# A nanobody on the helices of FliS

One glutamate stood out on the flagellar secretion chaperone FliS from Cellvibrionales. It lay between exposed leucines and a cluster of basic side chains, so a nanobody settling there faced acid, hydrocarbon and positive charge together.

Target sequence: MKRRGAAGAYKKISEESLVETADSHELVSLLFRELFNSLSTAEDNFKTGDLVSMRNRITKASRILTGLQGGLDFEHGGEIAGNLAELYGYCIRRLLDSNSKGNVDGVIETKRLMLPIAEAWNTIKK

Starting nanobody: QVQLVESGGGLVQAGDSLRLSCAASGLSVRLYVMGWFRQAPGREREFVASISLGGIATYGTDSVKGRFAISRDNAKNTMYLQMNSLKPEDTAVYYCAADVLPASPDDYDYWGQGTQVTVSS

Modelled complex:
């Protein structure tokens, strides 16, 4: 799947989630899990000095956040969906800054900001 | 802990068919983009096929597309690669892979250990 397909992959996954899956809660829960896996791995990579792998994990985390942002339900969320969209955008920018500078600051901040969001999501259904 | 385990490889003759399986644990194959890759000795790993959450298959080359078919069985949590009309050039170690949002054919997070396929002329 080509680089041009990255934007298509986000849209395609979002469309598949809306059309084919009966449980979008499960898909969003998976994206949160993979996000935290990527962020934690980036921290571990930084700790061991493996900045190439760290940047790879930061890039993955940014793509997951973009996917979460694209899945927001503005019809029912209104102000809350808008606030989440702004939060996700801020986290993406923080991650890009860490990627550029080769540090972990944006990763740590993204984990702290996203944890209560993921926890709240897990308490809504199941 | 995610594990992908390939099976179904072996030694076959040119023209034979073979079905590879990729049994997953720790992830649900219905929620991931799943892929097959192969690597022959001395060559770079090559994209063979992938299947999206919606069941859309993508193939690496025209020669594979006409002979190979990727599928998955969500109830068994298993992905398959049906390989028909096998040729000696298909000889390789075949790997299954999984990712939630792969940016490219080579950008998968989870990988199996591989299964050898050998096609004699």
């Amino acid at each position: 799947m080509k680089r041009r397909g990255a934007a298509g992959a986000y849209k395609k996954i979002s469309e598949e989630s809306l059309v084919e899956t009966a449980d979008s809660h499960e898909l969003v829960s998976l994206l949160f899990r993979e996000l935290f896996n990527s962020l934690s791995t980036a921290e571990d990579n930084f700790k061991t000095g493996d900045l190439v792998s760290m940047r790879n994990r930061i890039t993955k985390a940014s793509r997951i956040l973009t996917g979460l942002q694209g899945g927001l339900d503005f019809e029912h969320g209104g102000e809350i969906a808008g606030n989440l969209a702004e939060l996700y955008g801020y986290c993406i920018r923080r991650l890009l800054d860490s990627n550029s500078k080769g540090n972990v600051d944006g990763v740590i901040e993204t984990k702290r900001l996203m944890l209560p969001i993921a926890e709240a999501w897990n308490t809504i259904k199941k | 802990q995610v594990q992908l385990v390939e099976s179904g490889g072996g030694l076959v003759q040119a023209g034979d068919s073979l079905r590879l399986s990729c049994a997953a644990s720790g992830l649900s194959v219905r929620l991931y983009v799943m892929g097959w890759f192969r690597q022959a000795p001395g060559r770079e790993r090559e994209f063979v096929a992938s299947i999206s959450l919606g069941g859309i298959a993508t193939y690496g080359t025209d020669s594979v597309k006409g002979r190979f078919a990727i599928s998955r069985d969500n109830a068994k949590n298993t992905m398959y690669l049906q390989m028909n009309s096998l040729k000696p050039e298909d000889t390789a170690v075949y790997y299954c892979a999984a990712d939630v949002l792969p940016a490219s054919p080579d950008d998968y997070d989870y990988w199996g250990q591989g299964t050898q396929v050998t096609v004699s002329s």

That glutamate was target E34, hydrogen-bonded to binder Y32 and Y110. The binder's CDR1 loop covered target E26 and L30, while CDR3 reached R57, K60, R63 and I64. Nanobody positions are numbered sequentially along the chain.

Every structure and binding outcome here was predicted, and none was measured. Each round tested swaps on the incumbent, the best design so far.

## CDR1 and the helix bearing E26

Round 1 swapped R to L at position 30 in CDR1 and I to Q at position 56 in CDR2, making the modelled binder less sticky toward the target. Binder R30 had formed a salt bridge with target E26, whereas I56 had only grazed target E16. The variant had no reliable pose, but leucine cannot pair with a carboxylate, making the lost bridge the likelier cause.

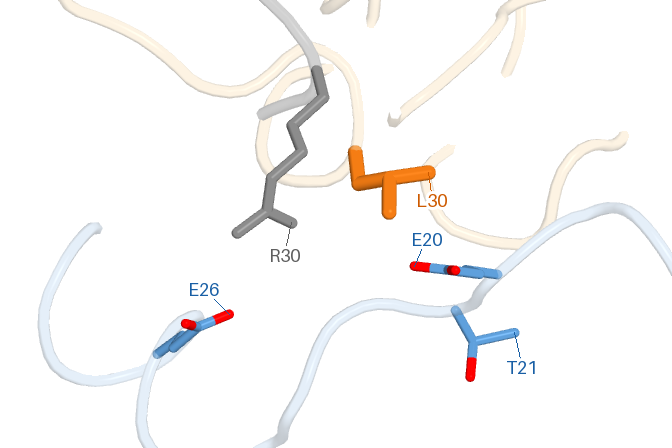
R to L at position 30 near target E20, T21 and E26, with the old side chain gray, the new one orange and target residues blue. Each close-up shows one of several predicted models, with close polar atoms joined by dashes; a bond that most other predictions lack is treated as absent in the text.

In round 2, the predicted result of Y to K at position 32 and L to I at position 101 in CDR3 was a large loss. Binder Y32 had rested on target L30 and hydrogen-bonded to R33 and E34. Binder L101 had touched target I64 and made a backbone hydrogen bond to R63. No convincing pose emerged. Lysine lacks tyrosine's flat ring and isoleucine branches closer to the backbone, so either could have spoiled the fit.

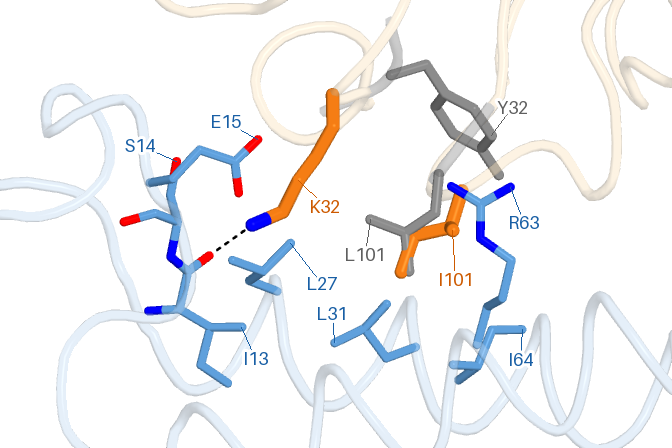
Y to K at position 32 and L to I at position 101, with target L27, L31, R63 and I64.

With R to Q at position 30 and L to G at position 31, the round 3 binder underperformed the incumbent in the prediction. Binder L31 had lain against target E26 and L30. The new placement was uncertain, but glutamine removed the charge facing E26 and glycine removed a packing side chain, and both may have mattered.

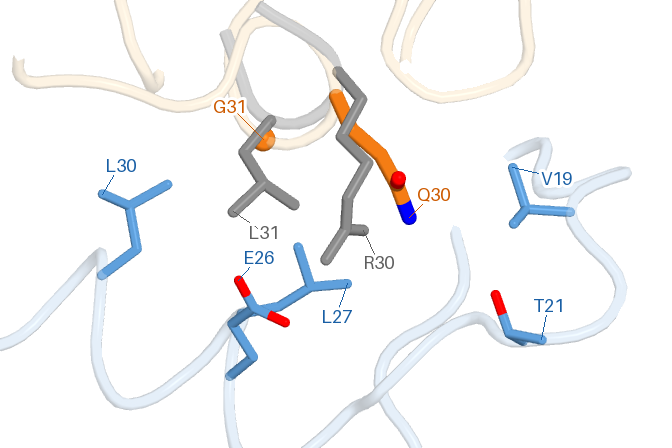
R to Q at position 30 and L to G at position 31, with target E26, L27 and L30.

## The CDR3 tip and the CDR2 flank

Round 4 combined L to V at position 101 with A to D at position 103, and predicted affinity stayed near baseline. Valine kept the backbone bond to target R63 and nestled against K60, R63 and I64. Aspartate leaned on R63 as alanine had, without forming a salt bridge. A smaller hydrophobic residue thus seemed tolerable at 101 in this pairing, but the incumbent stayed.

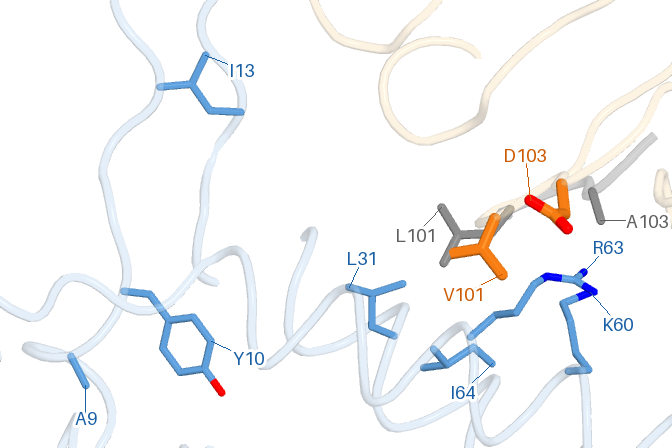
L to V at position 101 and A to D at position 103, with target K60, R63 and I64.

For the round 5 binder, carrying L to A at position 101 and A to E at position 103, the computed association was disfavored relative to the incumbent. The original residues had packed against target I64 and R63, respectively, and the variant could not be placed with confidence. Alanine may have been too short to reach I64, or glutamate too long for its spot.

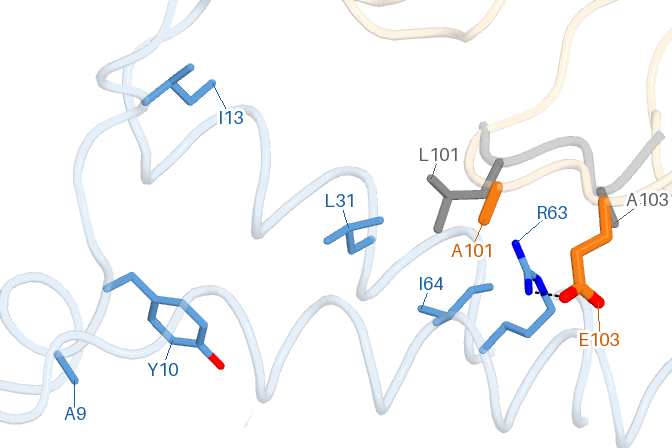
L to A at position 101 and A to E at position 103, with target L31, R63 and I64.

Round 6, with G to A at position 54 and I to M at position 56, was predicted to be roughly neutral for binding. Both original CDR2 residues had merely brushed target E16. Alanine now met target S17, L18 and V19, while methionine found no lasting partner. Extra contact on this flank brought no evident reward, and neither swap was kept.

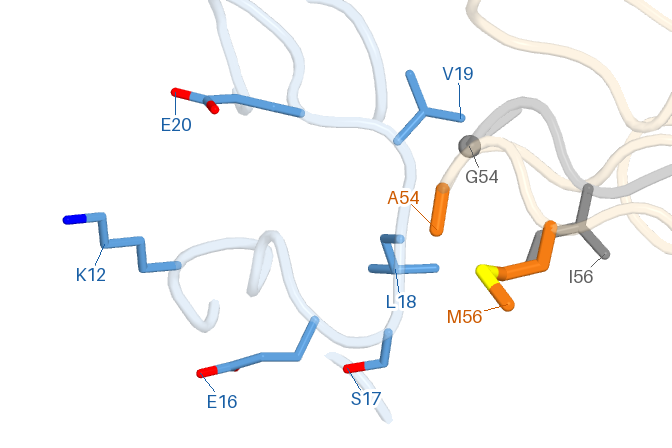
G to A at position 54 and I to M at position 56, with target E16, S17, L18 and V19.

In round 7, Y to W at position 32 and L to D at position 101 left the modelled binder far less sticky. No dependable pose was found. Tryptophan lacks the hydroxyl available to tyrosine for bonding with target R33 and E34, and aspartate put a charge where leucine had covered target I64. Either mismatch could explain the loss.

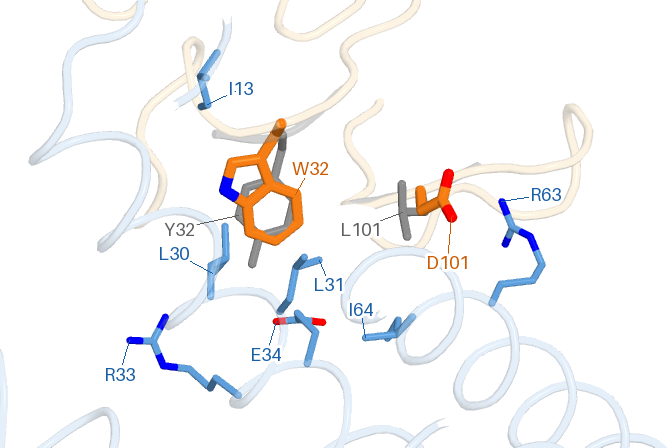
Y to W at position 32 and L to D at position 101, with target L30, R33, E34 and I64.

The prediction for round 8, G to E at position 54 and A to T at position 57, was a gain. Glycine had skimmed target E16 and alanine had made no stable contact, and neither replacement engaged the target steadily. Elsewhere, binder L31 picked up target A22. The contacts did not readily explain the improvement. Both swaps entered the new incumbent.

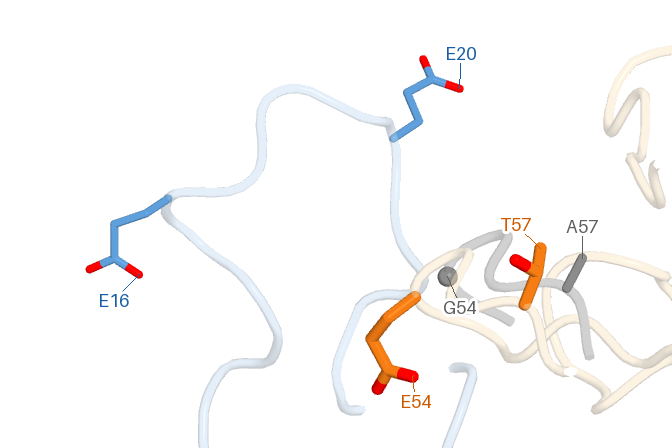
G to E at position 54 and A to T at position 57, with target E16 and E20.

## The basic cluster and the exposed leucines

With A to Q at position 103 and D to Y at position 109, the round 9 binder was predicted to fall far short of the incumbent. Glutamine still rested on target R63. Binder D109, though close to the like charge of target E34, had formed salt bridges with R57 and K60, and tyrosine traded these for packing on N37.

Binder L101 gained a backbone bond to target K60 and binder Y110 a hydrogen bond to N37. However, binder P102 lost its backbone bond to R63, and binder D99 now sat near E34. The new contacts apparently could not make up for the lost charge pairing.

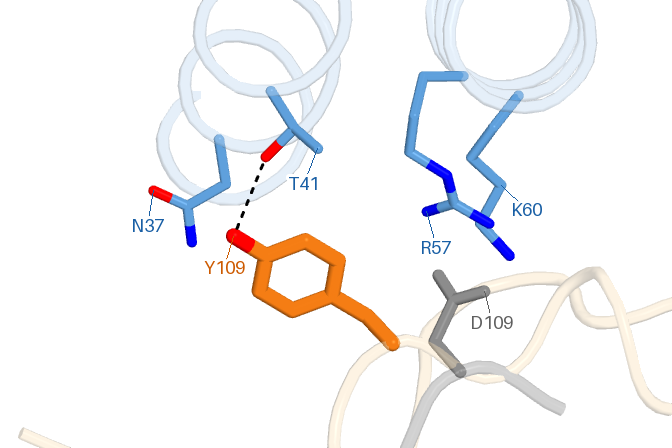
D to Y at position 109, with target N37, R57 and K60.

Round 10 paired R to K at position 30 with L to W at position 101, and sharply lowered predicted affinity. Lysine preserved the salt bridge to target E26. Tryptophan kept the backbone bond to R63 but lay against target L31 and G67 instead of I64. The bulky ring was the more obvious suspect, although lysine was not tested alone.

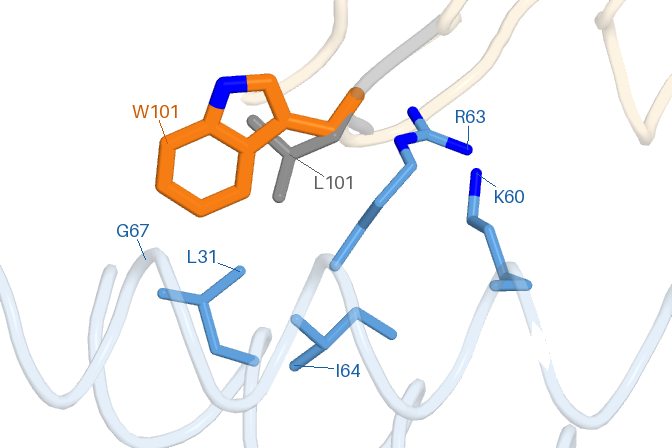
L to W at position 101, with target L31, R63, I64 and G67.

For round 11, with L to I at position 31 and D to G at position 109, the computed association was strongly disfavored, and no pose could be trusted. Binder L31 had fitted against target A22, E26 and L30, a fit that different branching might disturb. Glycine at 109 again removed the partner of target R57 and K60.

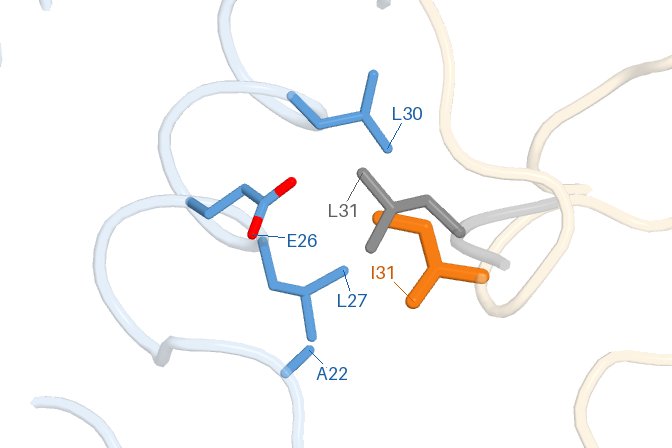
L to I at position 31, with target A22, E26, L27 and L30.

In round 12, S to P at position 28 and V to I at position 100 were together predicted to be highly beneficial. Serine had lacked a steady partner, whereas proline packed against target L30. Valine had touched target L30 and E34, and isoleucine now touched target L31 and E34. The pose shifted, with binder R30 adding a salt bridge to target D23 and binder L31 leaving A22.

Proline may have stiffened CDR1 while the added hydrocarbon covered the target's leucines more fully, though the swaps' shares could not be separated. Both were carried forward.

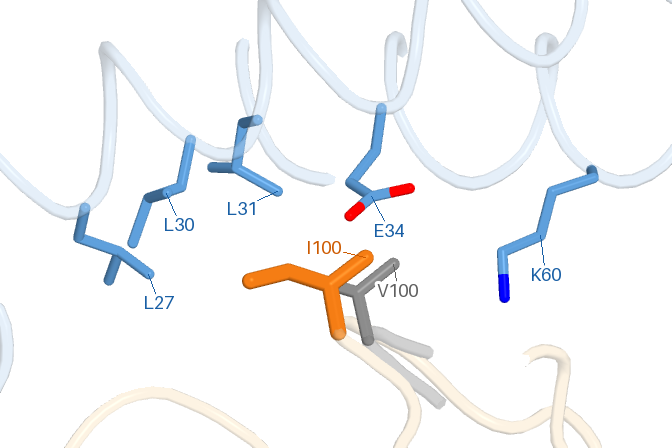
V to I at position 100, with target L27, L30, L31 and E34.

## The loops around R63 and L30

Round 13 introduced L to E at position 101 and D to S at position 109, making the modelled binder much less sticky. In the incumbent, leucine had covered target L31 and I64 and bonded through its backbone to R63. Glutamate only grazed K60, R63 and I64, and serine scarcely reached R57 and K60. The pose moved and binder D107 paired with target K60, evidently too little to replace the lost packing and salt bridges.

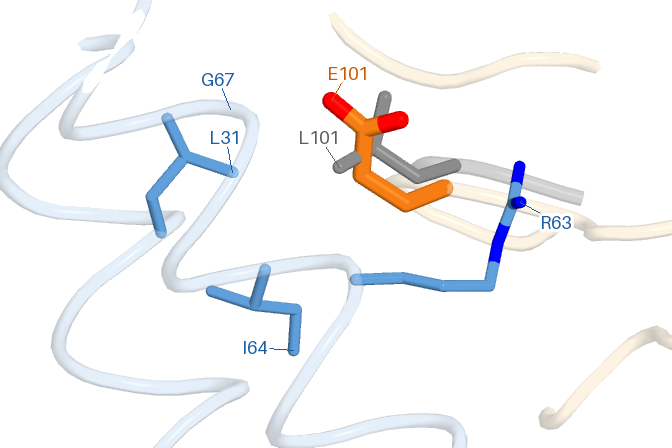
L to E at position 101, with target L31, R63 and I64.

In round 14, the prediction for D to Y at position 99 and L to I at position 101 was a heavy loss, with no credible pose. Tyrosine could not reproduce binder D99's salt bridge to target K60. Isoleucine may also have fitted poorly against target L31 and I64, but since similarly branched valine had been tolerated, branching alone was a weak explanation.

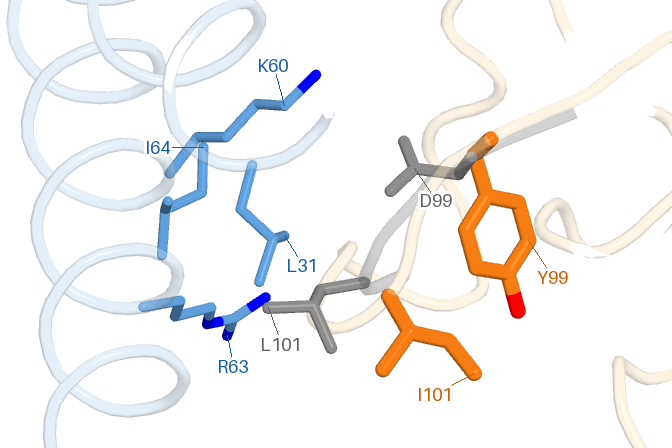
D to Y at position 99 and L to I at position 101, with target L31, K60, R63 and I64.

With L to M at position 101 and P to Q at position 102, the round 15 binder greatly underperformed the incumbent in the model. Methionine still packed against target L31 and I64, but glutamine made no stable contact, and neither position kept its backbone bond to R63. Proline's ring may have held the loop in the shape those bonds required.

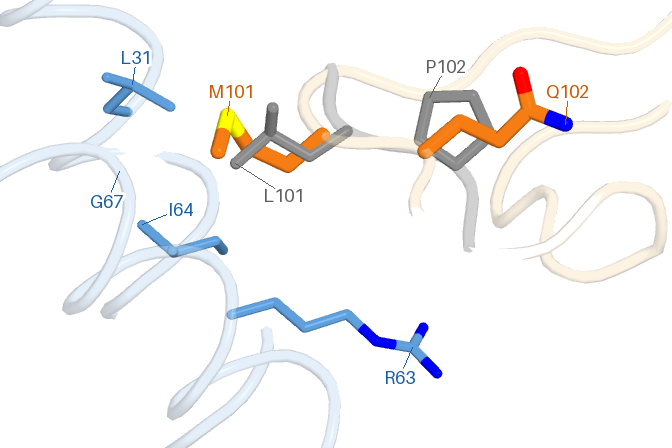
L to M at position 101 and P to Q at position 102, with target L31, R63 and I64.

Round 16, with P to W at position 28 and P to Y at position 102, steeply lowered predicted affinity. Binder P28 had sat on target L30, and the P102 backbone had bonded to R63. The variant's pose was unresolved, but large aromatics in place of compact prolines could have both loosened the loops and crowded the interface.

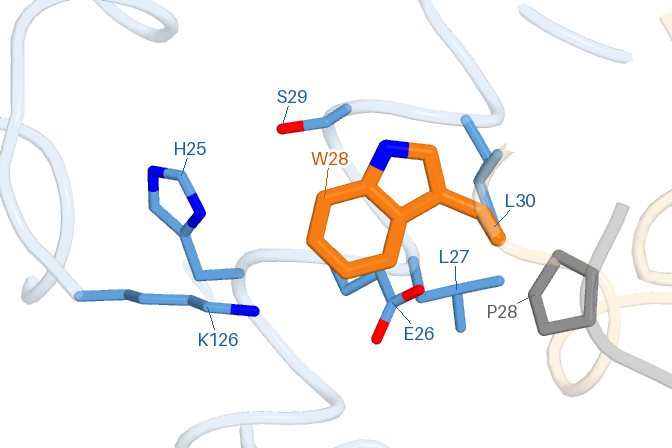
P to W at position 28, laid onto the incumbent's pose, with target E26, L27, S29 and L30.

## What the FliS surface favored

The best design overall came from round 12. It carried P28, E54, T57 and I100, had a confidently modelled interface, and was predicted to bind far better than the starting nanobody.

Final nanobody: QVQLVESGGGLVQAGDSLRLSCAASGLPVRLYVMGWFRQAPGREREFVASISLEGITTYGTDSVKGRFAISRDNAKNTMYLQMNSLKPEDTAVYYCAADILPASPDDYDYWGQGTQVTVSS

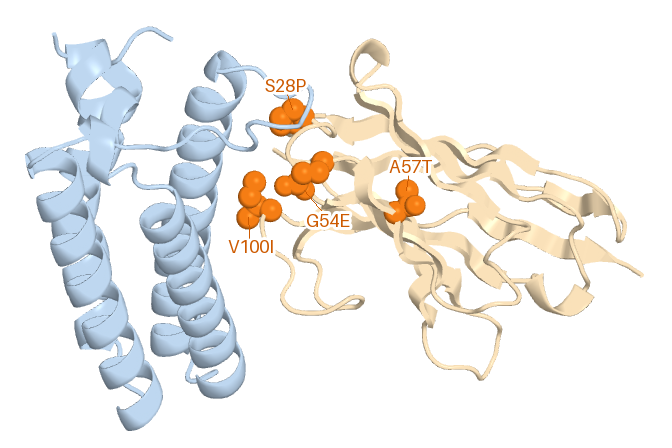
The final complex, with the target pale blue, the binder pale orange and side chains that differ from the start as orange spheres.

Because swaps always came in pairs, preferences at single positions remained inferences. The predictions favored moderately sized hydrophobic residues over target L27, L30, L31 and I64: proline at binder position 28, leucine at 31, isoleucine at 100 and leucine at 101, where valine was tolerated in one pairing. They favored complementary charges on either side, with binder R30 facing target D23 and E26, D99 facing K60, and D109 facing R57 and K60. Binder Y32 and Y110 supplied hydrogen bonds to target E34, and P102 helped present the backbone to R63. In CDR2, E54 and T57 were favored together for reasons that stayed unclear.

The predictions argued against removing the charge at binder positions 30, 99 or 109, replacing Y32 or P102, putting an acid or a bulky ring at 101, and counting on new peripheral contacts to repay a lost salt bridge.